# Side-chain substitutions in a minibinder against a sulfotransferase domain-containing protein

The target is a sulfotransferase domain-containing protein from Candidatus Marinimicrobia, or possibly one domain of it.

Target sequence: MKYRNKSVVIDAIQINRGNIAKVCEFLGIPDMDKSWRTMNPLKIDIETLEGTVIASELDWIIRGVEGEYYTSKPDIFEQTYKKED

Starting binder sequence: GLSPKAVRRFEAALRRLAREIRAAGGLVASRRVRRALYGMQAEFRRELPPSERSELWKRLVAVYRELRAQ

This is the structural model for those sequences.
């Protein structure tokens, strides 16, 4: 028998130097280190149950349905998700 | 440091983690335990300022990963 996977709605934000404050708000962390805005390359550490995930500039940070955080490269994200209006 | 409220929330979170592991038959990396941890994160987000909830989550995750490695 064939089955189709149910679609899910997630929350996500794309990392860039112009939205670091919003990225911190999305992650629930303080925006204490202004060096992120000038860091080269831009890297953000995300503490997850599986370990520390390092996200780069233009990566998407995704919050899944259970509240878990994970990341996606921009090309993968665009192929996998569609913005919901 | 941490405010008295943050200390109480962390202690409650540790007790809940222990209960949930026991309820999962000792399986630390179970879906039951994972869901409980994300629930605790949501409580921290609702009840604590960003610096305290980030610190508590970091500590809670460290405890979980240590238990999982055993």
């Amino acid at each position: 028998m064939k089955y189709r996977n149910k679609s899910v709605v997630i929350d996500a934000i794309q990392i860039n130097r112009g939205n670091i404050a919003k990225v911190c708000e999305f992650l629930g962390i303080p925006d204490m280190d202004k060096s992120w805005r000038t860091m080269n390359p831009l890297k953000i550490d995300i503490e997850t149950l599986e370990g520390t995930v390092i996200a780069s500039e233009l990566d998407w940070i995704i919050r899944g349905v259970e509240g878990e955080y994970y990341t996606s490269k921009p090309d993968i994200f665009e192929q996998t998700y569609k913005k919901e209006d | 440091g941490l405010s008295p409220k943050a200390v109480r929330r962390f202690e409650a979170a540790l007790r809940r983690l222990a209960r949930e592991i026991r309820a999962a038959g000792g399986l630390v990396a179970s879906r039951r335990v994972r869901r409980a941890l994300y629930g605790m994160q949501a409580e921290f987000r609702r009840e604590l300022p960003p610096s305290e909830r980030s610190e508590l989550w970091k500590r809670l995750v460290a405890v979980y990963r240590e238990l999982r490695a055993q």

Every structure and every effect on binding described here comes from computation, not experiment.

## 1. L27D and R45Q

L27D with R45Q is predicted to make the binder neither tighter nor looser than the template, meaning the best design so far (here, the starting one). Binder position 27 lies in a loop and makes no lasting target contact with either side chain. In helix 2, Gln45 keeps Arg45's hydrogen bond to target Tyr69 while removing a positive charge near target Arg63. That relief brings no net gain in this pairing, and the template stays.

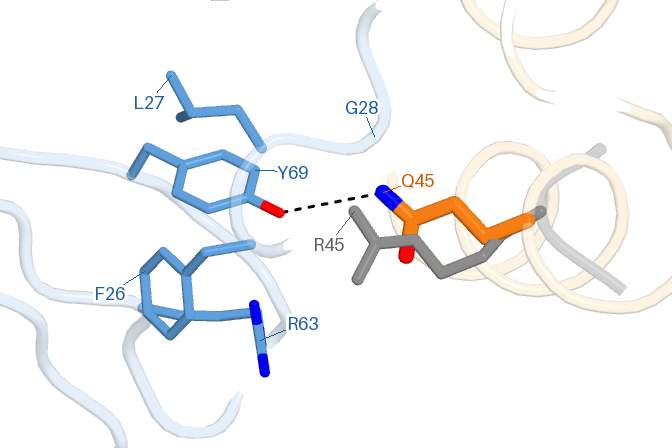
R45Q near target Arg63 and Tyr69, with the old side chain gray, the new one orange and target residues blue. Dashes in these pictures mark polar contacts in a single prediction; the text follows the consensus of the predictions, so the two can differ.

## 2. R65K and R68G

If R65K and R68G were made, binding would be expected to suffer. In helix 3, binder Arg65 forms a salt bridge with target Glu47 and hydrogen-bonds to the target backbone at Thr48 and Gly51, while binder Arg68 only grazes the surface. The variant cannot be placed reliably and is dropped. Lysine may lack arginine's hydrogen-bonding reach, or glycine may destabilize the helix.

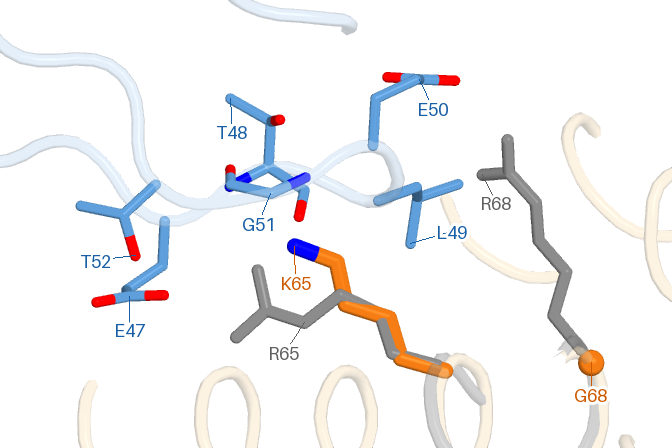
R65K and R68G laid onto the template's pose, beside target residues Glu47 to Thr52.

## 3. R31N and L37Q

After R31N and L37Q, the binder is predicted to bind more loosely. In the template's helix 2, Arg31 pairs with target Glu66 and Leu37 rests against target Leu49. No dependable complex emerges for the variant, but losing a complementary charge and making a hydrophobic contact polar are both plausible costs.

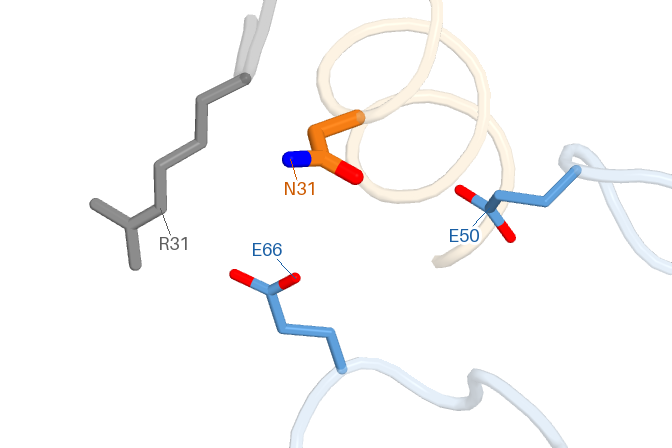
R31N laid onto the template's pose, with target Glu50 and Glu66.

## 4. R45Q and R53S

R45Q with R53S is predicted to make a much tighter binder than the template. Binder Gln45 sheds the charge near target Arg63, keeps its bond to target Tyr69, and now also hydrogen-bonds to the backbone of target Leu27 and lies against target Gly28. Binder Arg53, in helix 3, previously bonded to that glycine's backbone, which serine hardly reaches. Binder Gln41 gains contact with target Tyr69, although binder Arg65 loses its salt bridge.

Since R45Q brings no gain alongside L27D, shortening residue 53 may be what lets the glutamine settle, but neither substitution is tested alone. Both enter the template.

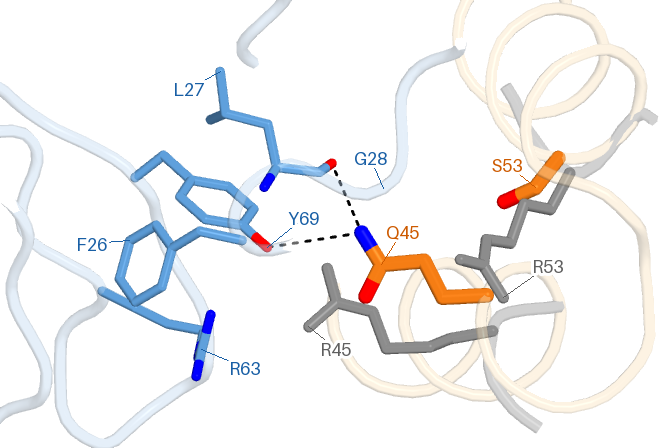
R45Q and R53S with target Leu27, Gly28, Arg63 and Tyr69.

## 5. R35K and P50M

If R35K and P50M were made, binding would be expected to weaken. In binder helix 2, Lys35 still touches target Glu66 but lacks the salt bridge that Arg35 makes in the new template. In helix 3, Met50 keeps proline's contacts with target Ile29 and Pro30 and extends to target Gly28. Binder Gln45 loses its hydrogen bonds, perhaps through crowding, and new contacts from binder Arg65 and Arg68 do not compensate.

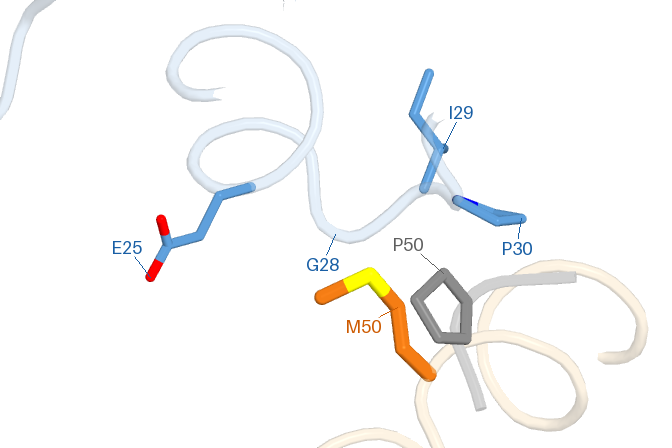
P50M with target Gly28, Ile29 and Pro30.

## 6. R35V and A42R

After R35V and A42R, the binder is predicted to bind tighter. Binder Val35 stays against target Glu66 without a salt bridge. Further along helix 2, where Ala42 made no steady contact, Arg42 lies against target Gly67 and hydrogen-bonds to its backbone. This new attachment may outweigh both the nearby like charge of target Arg63 and a lost bridge from binder Arg34 to target Glu50, though the credit cannot be divided. Both substitutions join the template.

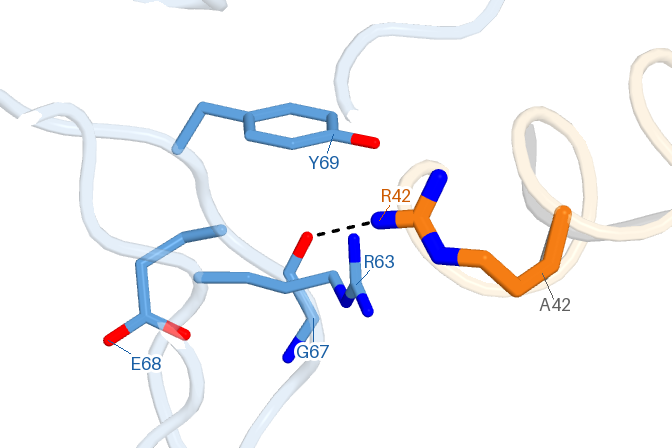
A42R with target Arg63, Gly67, Glu68 and Tyr69.

## 7. R31K and Q45Y

R31K with Q45Y is predicted to make the binder far looser than the template. Binder Lys31 bonds to the backbone of target Val65 but loses the salt bridge to target Glu66. Binder Tyr45 trades glutamine's hydrogen bonds for contact with target Ile29 and Pro30. The whole binder shifts, and its Tyr38 leaves target Glu66 and Gly67. The ring at 45 may be too bulky for the glutamine's niche.

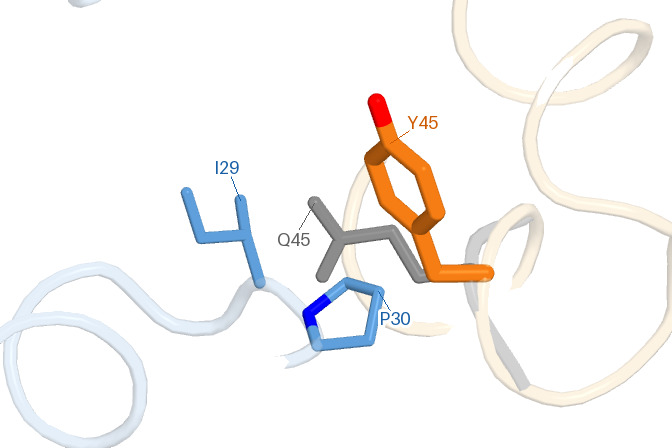
Q45Y with target Ile29 and Pro30, the old binder laid onto the new pose.

## 8. P50K and R65M

If P50K and R65M were made, predicted binding would be severely compromised. The template's Pro50 sits against target Ile29 and Pro30, and its Arg65 now bonds to the backbone of target Leu49 and Glu50. Methionine's side chain cannot donate those bonds, and lysine replaces a compact ring with a flexible charge. Either could matter, but the variant's placement is too uncertain to tell.

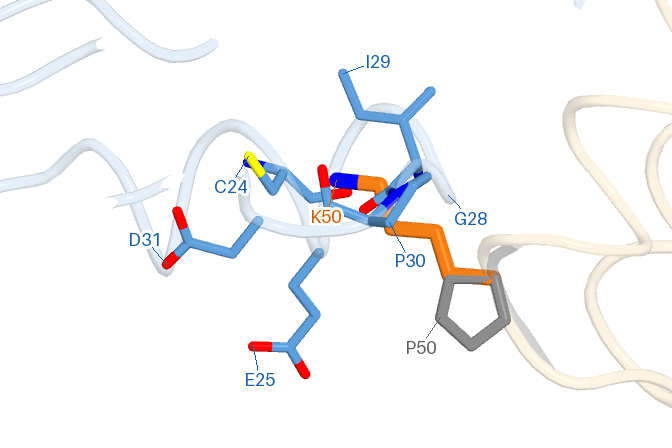
P50K laid onto the template's pose, near target Ile29 and Pro30.

## 9. Q41N and Y64V

After Q41N and Y64V, the binder is expected to bind much more loosely. In binder helix 2, Asn41 only brushes target Tyr69, on which Gln41 rested. In helix 3, Val64 loses the tyrosine's contact with target Leu49. Binder Arg42 also moves its backbone bond from target Gly67 to Glu66. Both replacements seem too short to span the interface.

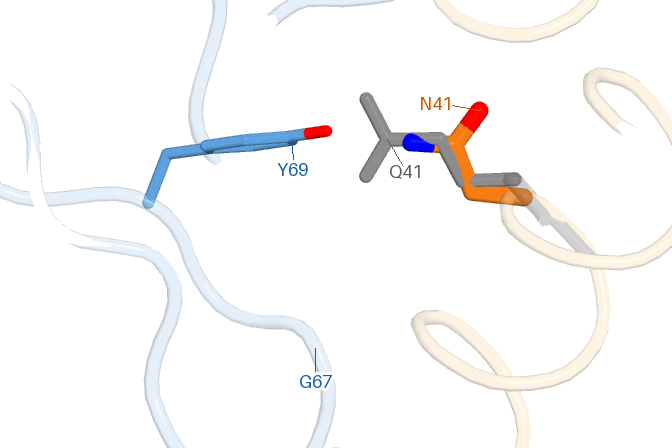
Q41N with target Gly67 and Tyr69.

## 10. R31H and Q41S

R31H with Q41S is predicted to give a much looser binder than the template. Binder His31 offers target Glu66 a hydrogen bond in place of a salt bridge, and binder Ser41 falls short of target Tyr69. Nearby, binder Arg42 releases target Gly67, and binder Gln45 loses its bond to that tyrosine, suggesting that these helix 2 contacts depend on one another.

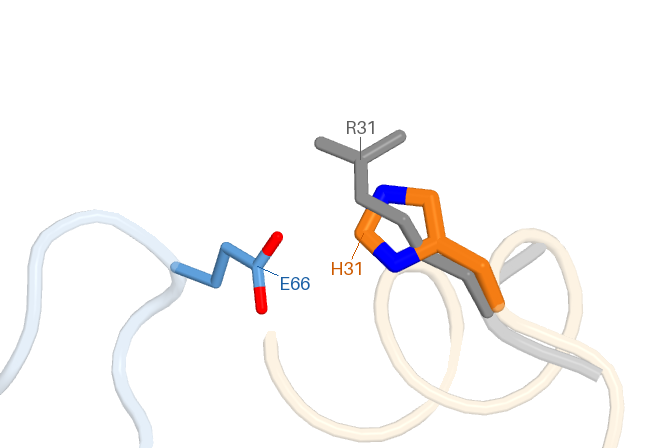
R31H with target Glu66.

## 11. Q45W and P50Y

If Q45W and P50Y were made, binding would be expected to suffer greatly. In the template, Gln45 and Pro50 together cover the target stretch from Leu27 to Pro30. Large aromatic rings could overcrowd this stretch and forfeit glutamine's hydrogen bonds, although there is no trustworthy model of the variant complex to confirm it.

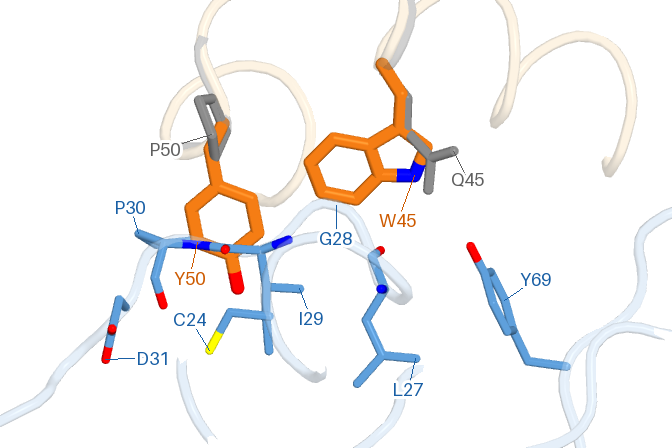
Q45W and P50Y laid onto the template's pose, with target Leu27 to Pro30 and Tyr69.

## 12. R31P and Q45R

After R31P and Q45R, the binder is predicted to bind far more loosely. Binder Pro31 abandons the salt bridge to target Glu66 and may distort helix 2. Binder Arg45 bonds to target Tyr69 and to the backbone of target Glu25 and Phe26, but again puts its positive charge near target Arg63. Binder Val35 and Gln41 also lose their packing. Hydrogen bonds at one position evidently do not guarantee a good fit overall.

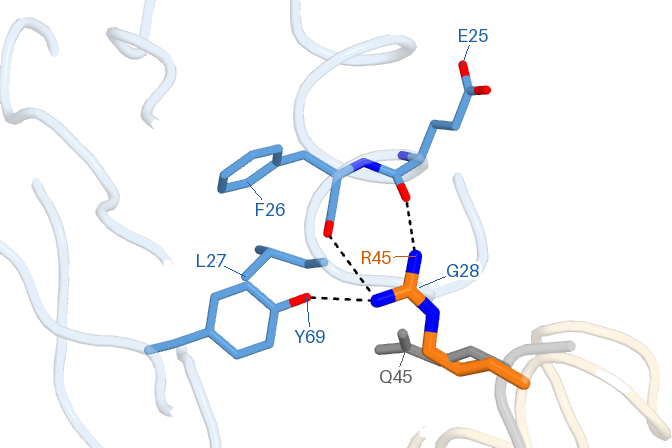
Q45R with target Glu25, Phe26, Gly28 and Tyr69.

## 13. R31E and R65S

R31E with R65S is expected to leave the binder much looser than the template. Binder Glu31 faces target Glu66 with the same negative charge, turning attraction into repulsion. Binder Ser65 cannot reach the backbone of target Leu49 and Glu50, where arginine bonded. Both changes also remove positive charge opposite an acidic surface, a plausible shared cost.

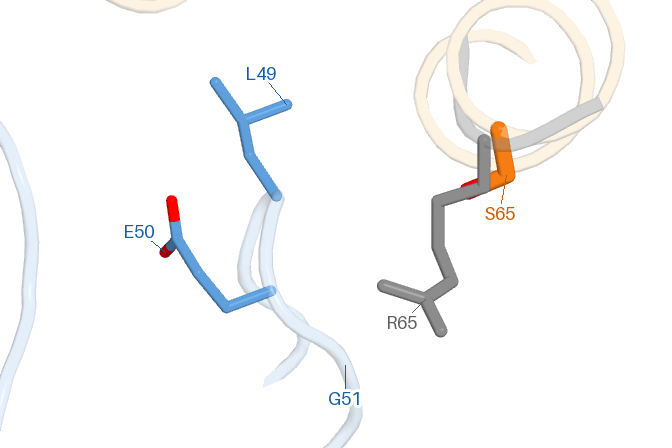
R65S with target Leu49, Glu50 and Gly51.

## 14. Y38N and R42Y

If Y38N and R42Y were made, computed binding would be badly impaired. The template's Tyr38, in helix 2, spans from target Leu49 to the target's Glu66, Gly67 and Glu68, a breadth asparagine cannot match. Tyrosine at binder position 42 may also fail to reproduce arginine's backbone bond. With no reliable placement for the variant, both explanations remain inferences.

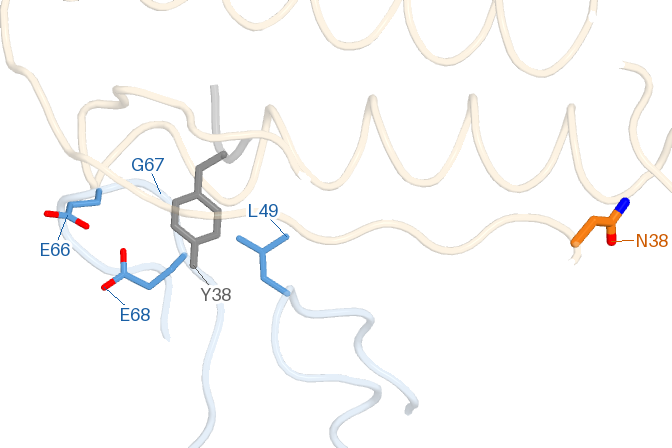
Y38N laid onto the template's pose, with target Leu49 and Glu66 to Glu68.

## 15. R9L and Y64H

After R9L and Y64H, the binder is expected to bind more loosely. Binder position 9, in helix 1, has no stable target contact before or after. Binder His64 only skims target Leu49, where tyrosine made firm contact, and neighboring binder Arg65 loses its backbone bonds. Together with variant 9, this suggests that position 64 benefits from a large ring.

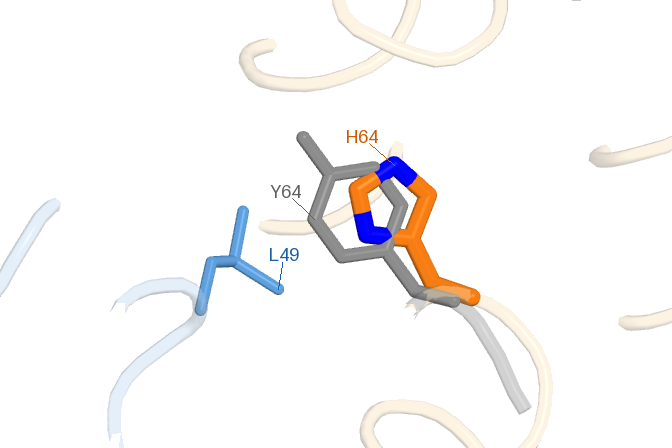
Y64H with target Leu49.

## 16. Q45W and R68H

Q45W with R68H is predicted to produce a far looser binder than the template. Binder Trp45 spreads over target Glu25, Gly28, Ile29 and Pro30 without glutamine's hydrogen bonds, while binder His68 loses the template's salt bridge to target Glu50. The binder shifts, also breaking the bridge from its Arg31 to target Glu66. The added packing apparently cannot repay these polar losses.

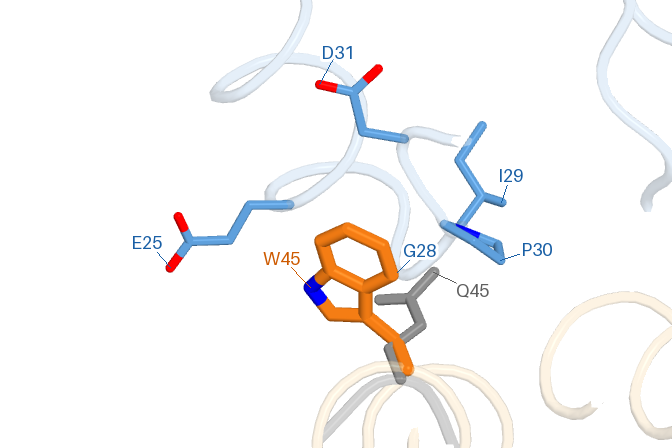
Q45W with target Glu25 and Gly28 to Asp31, the old binder laid onto the new pose.

## 17. R42Q and R65N

If R42Q and R65N were made, predicted binding would be greatly weakened. Both binder arginines bond to the target backbone in the template, Arg42 at target Gly67 and Arg65 at target Leu49 and Glu50. Amides can donate hydrogen bonds too, but these shorter, neutral side chains may not reach. The variant's own contacts cannot be modelled with confidence.

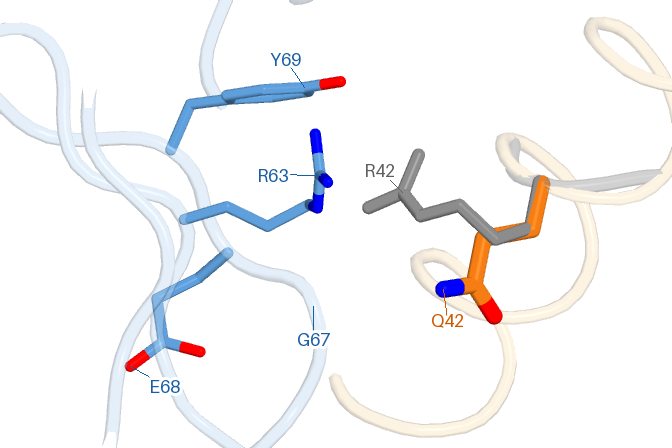
R42Q laid onto the template's pose, near target Arg63 and Gly67.

## 18. V35R and V61T

After V35R and V61T, the binder is predicted to bind less tightly. Binder Arg35 touches target Glu66, as valine did, without regaining a salt bridge. In binder helix 3, Thr61 contacts target Glu47, whereas Val61 lay against target Thr48 and Leu49, and binder Arg65 rearranges its bonds. Threonine is close to valine in size, so its hydroxyl may be a poor match for the leucine, though V35R could also contribute.

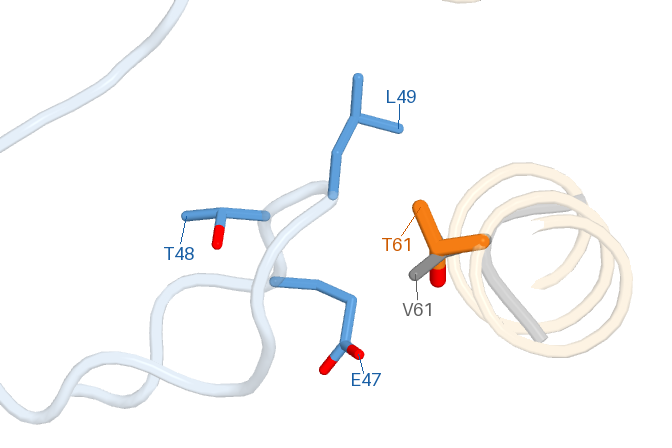
V61T with target Glu47, Thr48 and Leu49.

## 19. R42H and V61M

R42H with V61M is expected to make the binder much looser relative to the template. Histidine may not reach target Gly67 as binder Arg42 does, and methionine may overfill the space binder Val61 occupies against target Thr48 and Leu49. The variant has no well-defined bound position, so the cause stays open.

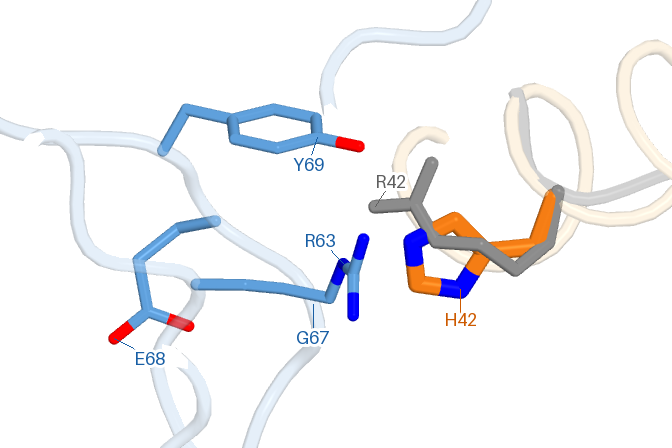
R42H with target Arg63, Gly67, Glu68 and Tyr69.

## The best design and what the target wants

The best design is variant 6, which carries R35V, A42R, R45Q and R53S. It is predicted to bind far more tightly than the starting binder, and its interface is modelled with confidence.

Final binder sequence: GLSPKAVRRFEAALRRLAREIRAAGGLVASRRVRVALYGMQREFQRELPPSESSELWKRLVAVYRELRAQ

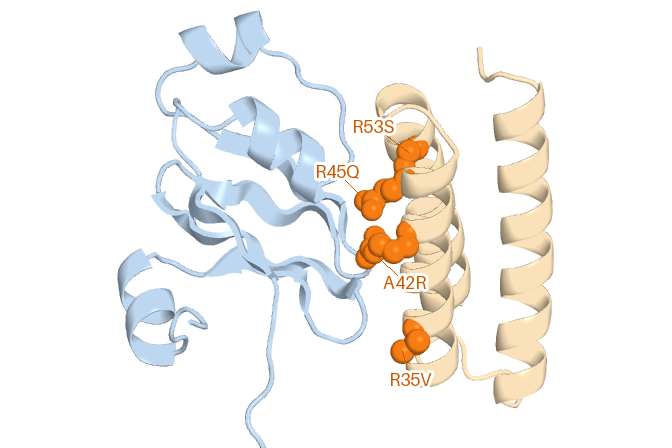
The final complex, with the target pale blue, the binder pale orange and the side chains changed by R35V, A42R, R45Q and R53S as orange spheres.

The predictions favor surrounding target Leu49 with hydrophobic and aromatic side chains: binder Leu37, Tyr38, Trp57, Val61 and Tyr64, joined by Arg34. Around this core, they favor binder arginines at 31 and 68 for salt bridges to target Glu66 and Glu50, and at 42 and 65 for hydrogen bonds to the target backbone. Valine suffices at binder position 35.

Near target Tyr69 and the target stretch from Leu27 to Pro30, they favor binder glutamines at 41 and 45, a compact proline at 50 and a small serine at 53.

They disfavor smaller or more polar residues around target Leu49, aromatic bulk at binder position 45, larger residues at 50, shorter ones at 41, and replacement of the arginines at 31, 42, 65 or 68, even by lysine at 31 or 65. Because every variant changes two residues, each preference is inferred from paired substitutions.